Side-chain swaps in an antibody Fv against acyl carrier protein

The target is an acyl carrier protein, a small helical protein of the kind that holds growing acyl chains during fatty acid and polyketide synthesis.

Target sequence: MSAMYEKLVDILGNHFAVDRGTITPEATFEDLKMDSLFLVEFLLVIQSEFDVKLEDDAATLTDTIGHVAHLLEDRTKATAQ

Starting Fv: VH: QVQLVQSGAEVQKPGASVKVSCKASGYTFTDRLINWVRQATGQGLEWMGWMDPEEGKTGYAQKFQGRVTLTRNTSISTAYMELTSLRSEDTAVYYCATGGDLYSPNFLALAYWGQGTLVTVSS VL: DIQLTQSPSSLSASVGDSVTITCRASQGIYKVLAWYQQRPGKVPEVLIYAASTLQSGVPSRFSGSGSGTDFTLTISSLQPEDVATYYCQKYSLPDSTFGQGTRLEIK

Folding the sequences together gives this model.
């Protein structure tokens, strides 16, 4: 499991009160019972926390946690150059 | 420019209810959350809850759960806060407030405030 | 429930001073923190959101920093119009909360 994925699990568990036992790389935001408004907040939190810019539709409720972790890994590697 | 105009001051007795209105203009009413915040005289700010005008979803501070109801009428761009079972401790100025549009970085911060509505609860 | 504790509760400073107000969260809140100014007799106004981002139109002498649990608001070169009570706020879904406030006076 990547370091970025573990950080997302912490944000989902701590800030959004998602049951950590339900979080897997294959879980979707919909599986975690998030709605679109909470997803918007989540995207704003991760953009601020990791100092990255994402498009408004960078993730949807059917996207997985692993997908977002991979997206952030790519964006932080690109900005580290 | 974003403007929030609230209804006038209210005087109520303990046990009664009050409903404060907040009319929005200068933006698309359904694009921003409406928050309600109160402030007793000489005291700090106290967050009460938020309401999403698009679908009417709400979230309430635990202290007010069961006593506050946040609603809206989208046809007249107006949000409402109703507080029931009033006590003298509910005497305060009640504010509505909103942030930026959906996806704006200040979406959930309170950038625009109504003028406040004094609610006085006395015997 | 996340609680925010501001320090100090009040302070008095001179025009031109640099002052710092702190806000401590009972749990980590990442950077979802805003600062508000409420001048006497006025409605609150947002100064800073996302811990450090200055709201449009706010003078650059205001700055914010921090993440997690410890946050600061700094006013450099204090002006007479900065007399106010300052509040921090954790803003989030499903709930939000304010600090108890810090009263700033000019001596």
């Amino acid at each position: 499991m990547s370091a970025m994925y573990e950080k997302l699990v912490d944000i989902l568990g701590n800030h959004f009160a998602v049951d950590r036992g339900t979080i897997t790389p294959e879980a979707t935001f919909e599986d975690l019972k998030m709605d679109s408004l909470f997803l918007v907040e989540f995207l704003l939190v991760i953009q601020s926390e990791f100092d990255v810019k994402l498009e408004d539709d960078a993730a949807t409720l059917t996207d997985t946690i692993g997908h977002v972790a991979h997206l952030l890994e790519d964006r932080t590697k690109a900005t580290a150059q | 420019q974003v403007q929030l105009v609230q209804s006038g001051a209210e005087v109520q007795k303990p046990g009664a209810s009050v409903k404060v209105s907040c009319k929005a203009s200068g933006y698309t009413f359904t694009d921003r959350l409406i928050n309600w915040v109160r402030q007793a005289t000489g005291q700090g700010l106290e967050w009460m809850g938020w309401m999403d005008p698009e679908e009417g979803k709400t979230g309430y501070a635990q202290k007010f759960q069961g006593r506050v109801t946040l609603t809206r009428n989208t046809s007249i761009s107006t949000a409402y806060m109703e507080l029931t079972s009033l006590r003298s401790e509910d005497t305060a100025v009640y504010y509505c407030a909103t942030g930026g549009d959906l996806y704006s970085p200040n979406f959930l911060a309170l950038a625009y405030w109504g003028q406040g509505t004094l609610v006085t609860v006395s015997s | 429930d996340i609680q925010l504790t501001q320090s100090p509760s009040s302070l008095s400073a001179s025009v031109g001073d640099s002052v710092t107000i702190t806000c401590r969260a009972s749990q980590g809140i990442y950077k979802v923190l805003a600062w508000y100014q409420q001048r006497p007799g006025k409605v609150p106004e947002v100064l800073i959101y996302a811990a450090s981002t200055l709201q449009s139109g706010v003078p650059s002498r205001f700055s914010g920093s921090g993440s997690g649990t410890d946050f600061t608001l700094t006013i450099s070169s204090l002006q007479p119009e900065d007399v106010a009570t300052y509040y921090c706020q954790k803003y989030s879904l499903p709930d939000s909360t304010f600090g108890q406030g810090t009263r700033l006076e000019i001596k």

The site is mostly helical. One stretch contributes Asp10, Ile11, Asn14, His15 and Phe16, and another contributes Leu37, Phe38, Val40, Glu41, Leu44, Val45, Ser48 and Glu49. Ala17, Asp35 and Asp56 lie in loops. The surface thus mixes exposed hydrophobic side chains with acidic ones.

Every structure and binding outcome described here comes from computation, not from measurement. Binder residues carry the prefix VH or VL and are numbered sequentially along each chain, while residues without a prefix belong to the target. Each variant is built on and compared with the template, the best design so far, which at first is the starting Fv.

Variant 1. The swap is VH p.Tyr103His, in CDR-H3, where the tyrosine lies against Val40 and Asp56. Predicted affinity falls sharply, and the template stays as it is. The variant cannot be placed on the target with confidence, so its contacts are unknown. Histidine is shorter and more polar than tyrosine, and may cover Val40 less well.

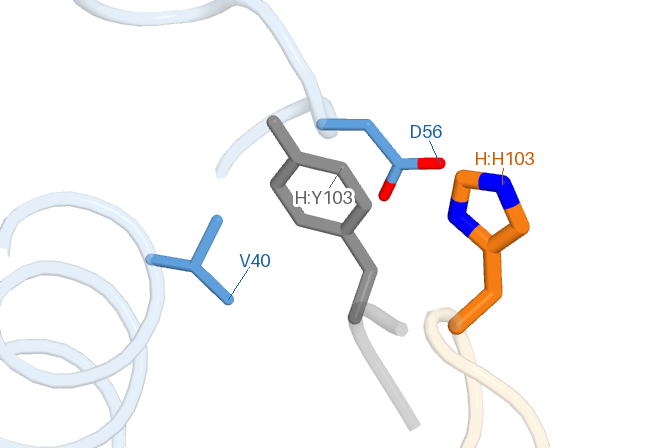
VH p.Tyr103His overlaid on the template's pose near Val40 and Asp56, with the old side chain gray, the new one orange and target residues blue. Each close-up shows one of several predicted models, with close polar atoms joined by dashes; the discussion ignores those that don't recur across predictions.

Variant 2. VL p.Ser92Arg replaces a CDR-L3 serine that only grazes His15 and Glu41. The modelled interaction gets much weaker, and the swap is dropped. No reliable binding mode emerges. Arginine could in principle pair with Glu41, but there may be too little room here for so long a side chain.

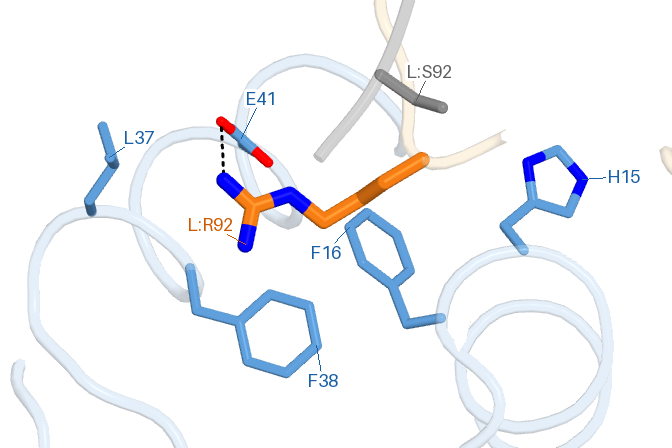
VL p.Ser92Arg with target residues His15, Phe16, Leu37, Phe38 and Glu41.

Variant 3. In CDR-H3, VH p.Leu102Thr changes a leucine that rests on Val40. Predicted affinity falls, and the leucine stays. The position of the Fv on the target becomes uncertain. Threonine is shorter and carries a hydroxyl, so it probably offers the valine less nonpolar surface in this template.

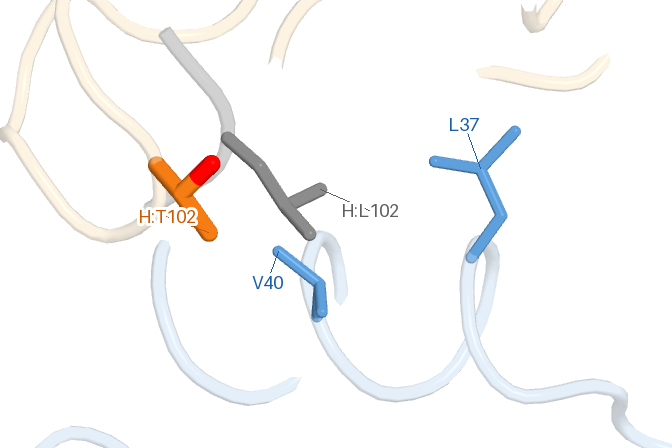
VH p.Leu102Thr beside target Leu37 and Val40.

Variant 4. VH p.Tyr103Arg puts a positive charge in place of the ring that contacts Val40 and Asp56. The result is a large fall in predicted affinity, and the template is unchanged. There is no trustworthy model of the complex to inspect. Any attraction to Asp56 apparently fails to make up for the loss of the tyrosine's fit.

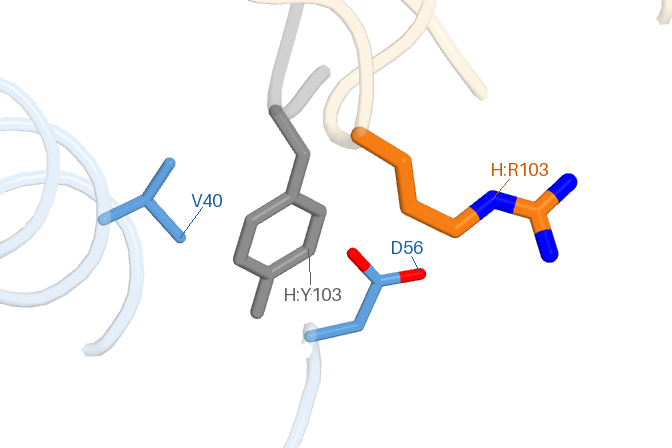
VH p.Tyr103Arg with target Val40 and Asp56.

Variant 5. Two CDR-L3 swaps come together, VL p.Ser92Tyr and VL p.Leu93Asp. The serine lightly touches His15 and Glu41, while the leucine packs against Leu37, Phe38 and Glu41 and hydrogen-bonds to Glu41 through its backbone. The modelled interaction gets far weaker, and neither swap is kept. The binding mode is unresolved, and the effects of the two cannot be separated. Aspartate would replace hydrophobic packing with a negative charge beside Glu41, and tyrosine might crowd the loop.

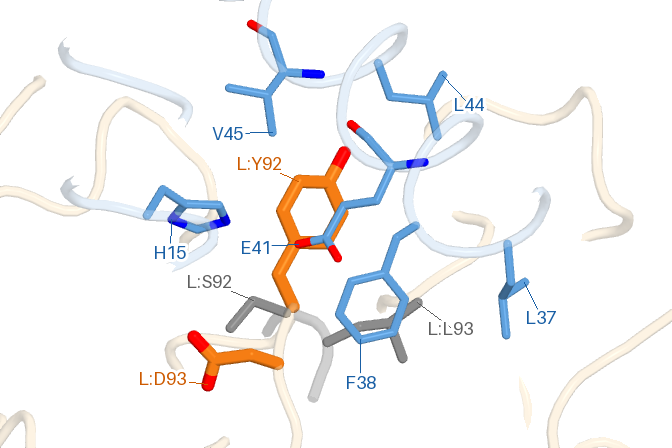
VL p.Ser92Tyr and VL p.Leu93Asp overlaid on the template's pose, with His15, Leu37, Phe38, Glu41, Leu44 and Val45.

Variant 6. VH p.Leu108Glu alters a CDR-H3 leucine that leans on Glu41. Predicted affinity falls steeply, so the swap is set aside. The model yields no dependable placement. Charge repulsion is the likely cause, since the new carboxylate would sit close to that of Glu41, with both at least partly shielded from water.

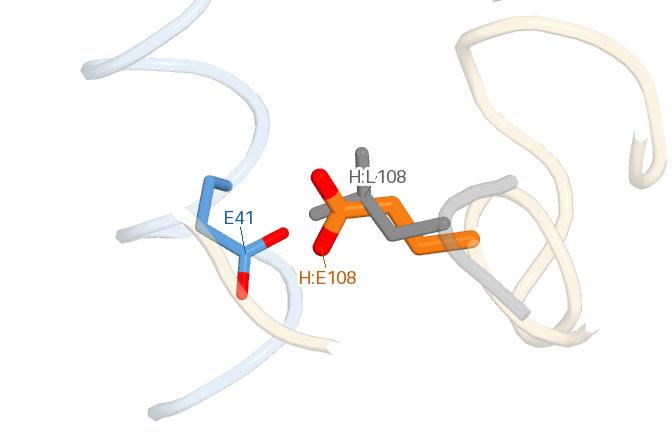
VH p.Leu108Glu next to target Glu41.

Variant 7. VH p.Phe107Tyr adds a hydroxyl to the CDR-H3 ring that sits against Leu37, Val40 and Leu44. The modelled interaction becomes much weaker, and phenylalanine is retained. How the variant would dock is unclear. These target side chains cannot hydrogen-bond, so the hydroxyl may be buried without a partner, or may simply not fit.

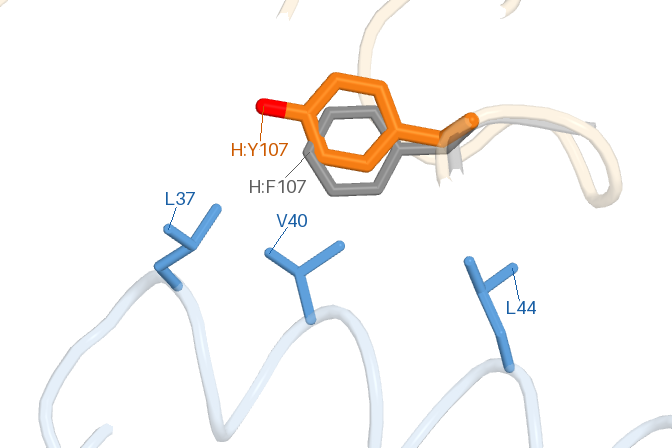
VH p.Phe107Tyr overlaid on the template's pose, with Leu37, Val40 and Leu44.

Variant 8. VH p.Asp101Glu lengthens, by one methylene, a CDR-H3 side chain that has no persistent contact with the target. Predicted affinity rises, and this variant becomes the template. The glutamate makes no lasting contact either, although on the other chain VL Tyr30 now packs against Asn14. A small shift in the loop or in the seating of the Fv is possible, but the contacts do not establish the cause.

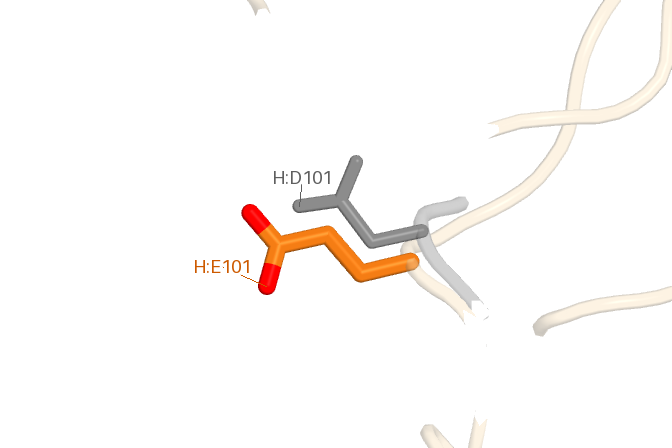
VH p.Asp101Glu, with no target residue near enough to be drawn.

Variant 9. VL p.Ser92Arg is now made on the template carrying VH Glu101, where the serine still just brushes His15 and Glu41. Once again predicted affinity falls a long way, and the swap is discarded. The complex remains too uncertain to read. The same result on two templates supports the idea that arginine is too bulky for this spot.

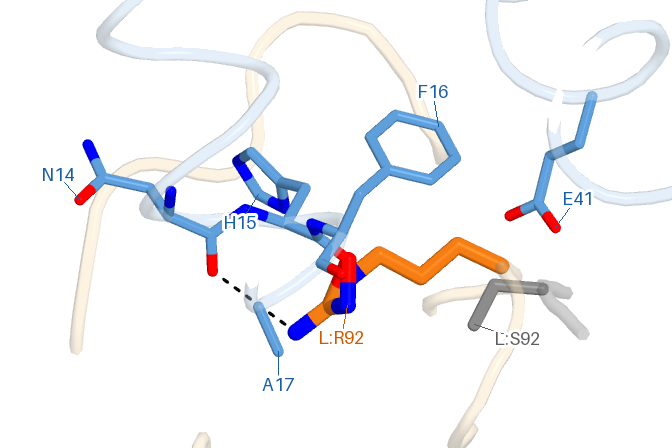
VL p.Ser92Arg with target residues Asn14, His15, Phe16, Ala17 and Glu41.

Variant 10. VH p.Ser104Ala removes the hydroxyl from a CDR-H3 residue in glancing contact with Leu44. The modelled interaction gets stronger, and VH Ala104 joins VH Glu101 in the template. Alanine touches Leu44 just as faintly, so the contacts do not explain the gain. A methyl group may suit the edge of a hydrophobic patch better, or may favor a useful loop shape.

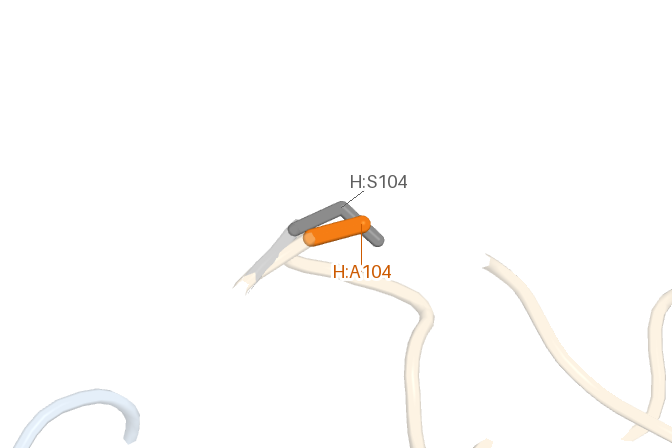
VH p.Ser104Ala, shown without target residues because none is close enough to draw.

Variant 11. VL p.Tyr30Arg changes a CDR-L1 tyrosine that packs against Ile11, Asn14, His15 and Glu49 and hydrogen-bonds to Asn14 and the backbone of Asp10. Predicted affinity falls heavily, and the template keeps its tyrosine. Arginine holds on to Ile11 and forms a salt bridge with Glu49, but the contacts with Asp10, Asn14 and His15 disappear. Neighboring VL Lys31 also loses its hydrogen bond to the Ser48 backbone. The salt bridge seems a poor exchange for a ring and hydroxyl that fit across both helical stretches.

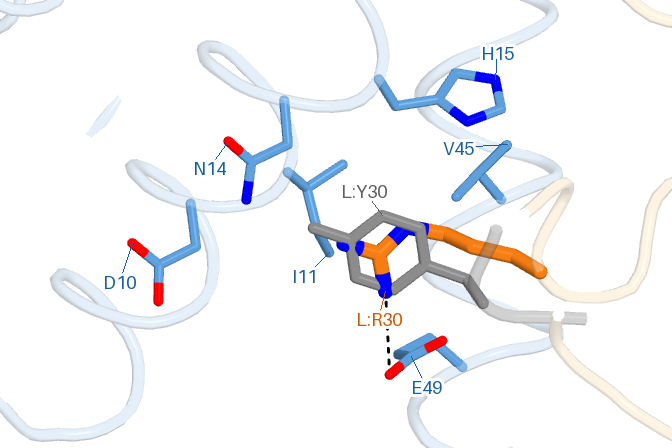
VL p.Tyr30Arg among target Asp10, Ile11, Asn14, His15, Val45 and Glu49.

Variant 12. VH p.Tyr103Arg is made on the current template, in which the tyrosine still contacts Val40 and Asp56. The modelled interaction gets far weaker, and the swap is not carried forward. This time the contacts can be read: arginine lies against Asp56 without a salt bridge and no longer reaches Val40. Giving up that hydrophobic contact plausibly contributes to the loss.

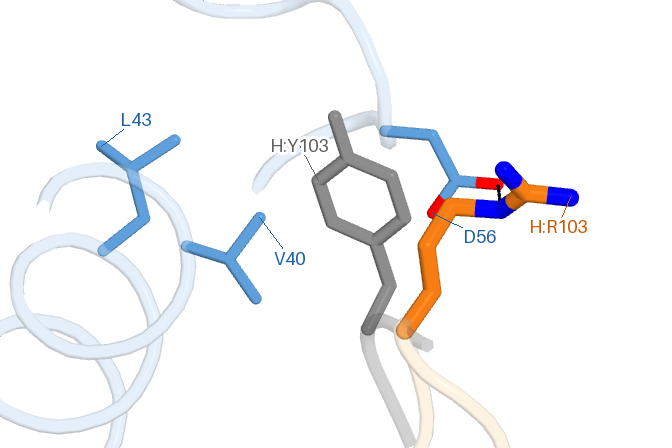
VH p.Tyr103Arg with target Val40, Leu43 and Asp56.

Variant 13. VL p.Tyr91Glu replaces a CDR-L3 tyrosine that makes only marginal contact with Glu41. A large fall in predicted affinity follows, leaving the template as before. No convincing arrangement of the complex is found. The added acid may repel Glu41, and the ring may also be needed to support the neighboring loops, a role that target contacts would not reveal.

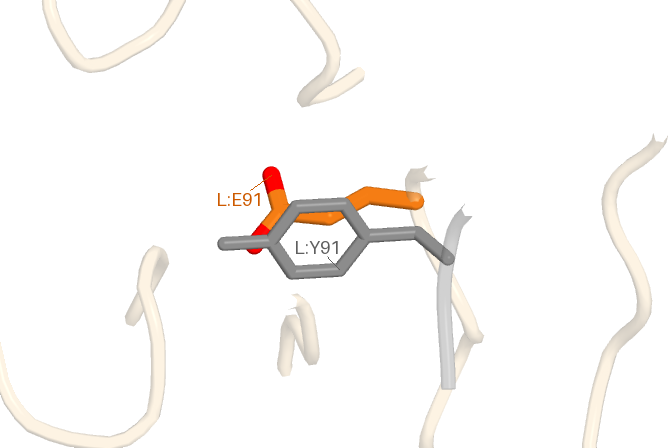
VL p.Tyr91Glu, with no target residue within drawing range.

Variant 14. VH p.Lys57Asn is combined with VL p.Tyr30Lys. The CDR-H2 lysine forms a salt bridge with Asp35, and the CDR-L1 tyrosine has its network with Asp10, Ile11, Asn14, His15 and Glu49. Predicted affinity falls sharply, and both swaps are dropped. The variant has no well-defined pose. Asparagine cannot form the salt bridge, and lysine, like arginine in variant 11, lacks the tyrosine's ring and hydroxyl. Either change, or both, could be responsible.

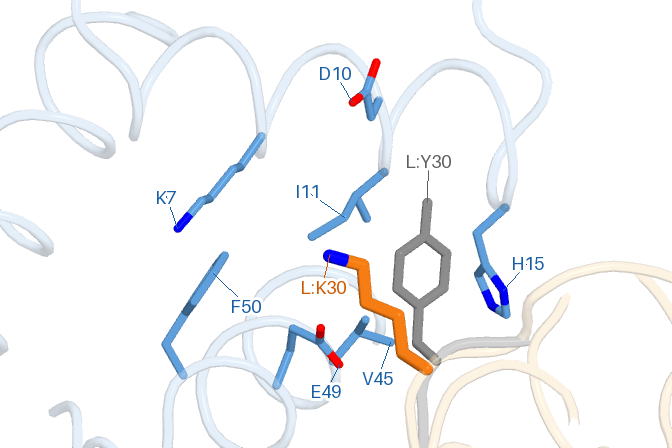
VL p.Tyr30Lys overlaid on the template's pose, with Lys7, Asp10, Ile11, His15, Val45, Glu49 and Phe50 of the target.

Variant 15. VH p.Tyr103Trp enlarges the aromatic side chain lying against Val40 and Asp56. The modelled interaction gets much weaker, and the template does not change. Tryptophan keeps both contacts and adds Leu43, so the contacts alone do not account for the result. Its bulk may strain the loop or displace the Fv. Touching Val40 is evidently not sufficient at this position.

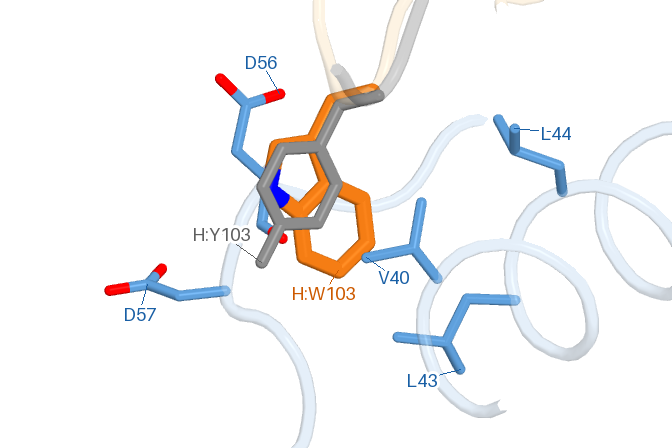
VH p.Tyr103Trp with target Val40, Leu43, Leu44, Asp56 and Asp57.

Variant 16. VH p.Tyr103Lys is paired with VL p.Pro94Leu. The tyrosine contacts Val40 and Asp56, and the CDR-L3 proline rests on Phe38. Predicted affinity rises substantially, and the variant becomes the template. Lysine packs against both Val40 and Asp56, with no salt bridge seen, while leucine leaves Phe38 for Phe16 and Ala17. VH Phe107 gains Glu41 and loses Leu37, and VH Leu102 comes away from Val40, which suggests a modest reseating of the Fv. Leucine may be exploiting additional hydrophobic surface, and the slender lysine may fit where histidine, arginine and tryptophan do not. Neither swap is tested alone, so neither can be given the credit.

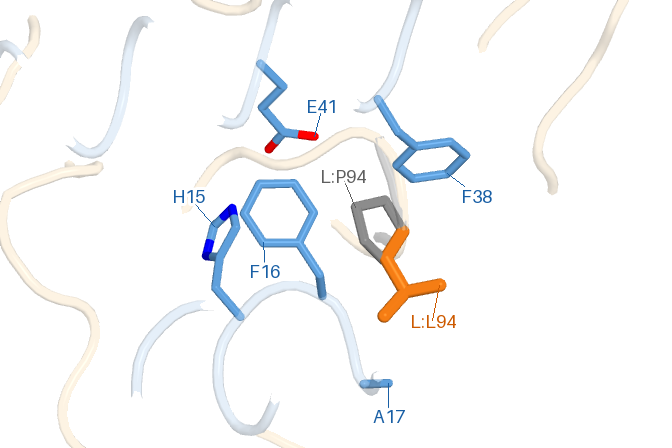
VL p.Pro94Leu with target His15, Phe16, Ala17, Phe38 and Glu41.

Variant 16 is the best design overall. It carries VH p.Asp101Glu, VH p.Tyr103Lys, VH p.Ser104Ala and VL p.Pro94Leu. Its predicted affinity is far higher than that of the starting Fv, and its interface is modelled with confidence.

Final Fv: VH: QVQLVQSGAEVQKPGASVKVSCKASGYTFTDRLINWVRQATGQGLEWMGWMDPEEGKTGYAQKFQGRVTLTRNTSISTAYMELTSLRSEDTAVYYCATGGELKAPNFLALAYWGQGTLVTVSS VL: DIQLTQSPSSLSASVGDSVTITCRASQGIYKVLAWYQQRPGKVPEVLIYAASTLQSGVPSRFSGSGSGTDFTLTISSLQPEDVATYYCQKYSLLDSTFGQGTRLEIK

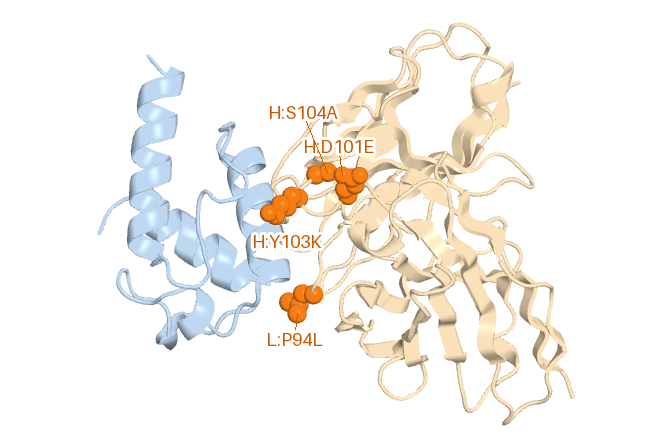
The whole final complex, with the target pale blue, the binder pale orange and the side chains that differ from the start as orange spheres.

The predictions favor a binder that covers this target's hydrophobic center with nonpolar side chains. VH Phe107 lies over Val40, Glu41 and Leu44, VH Leu108 meets Glu41, and VL Leu93 packs against Leu37, Phe38 and Glu41 while hydrogen-bonding to Glu41 through its backbone. VH Leu33 and VH Trp50 on Leu37, and VL Val32 on His15 and Val45, complete the cover, although these three are never varied.

Around that center, the favored design has a tyrosine at VL 30, whose ring packs against the target and which hydrogen-bonds to Asp10 and Asn14. It retains the salt bridge from VH Lys57 to Asp35 and the hydrogen bond from VL Lys31 to Ser48. The models also prefer a small serine at VL 92, tyrosine at VL 91, glutamate at VH 101 and alanine at VH 104. Lysine at VH 103 and leucine at VL 94 are supported only as a pair.

The predictions argue against acids near Glu41, a hydroxyl on VH Phe107, threonine at VH 102, and histidine, arginine or tryptophan at VH 103. Although the target is acidic, every arginine tried lowers predicted affinity, so a close fit appears to matter more here than added positive charge.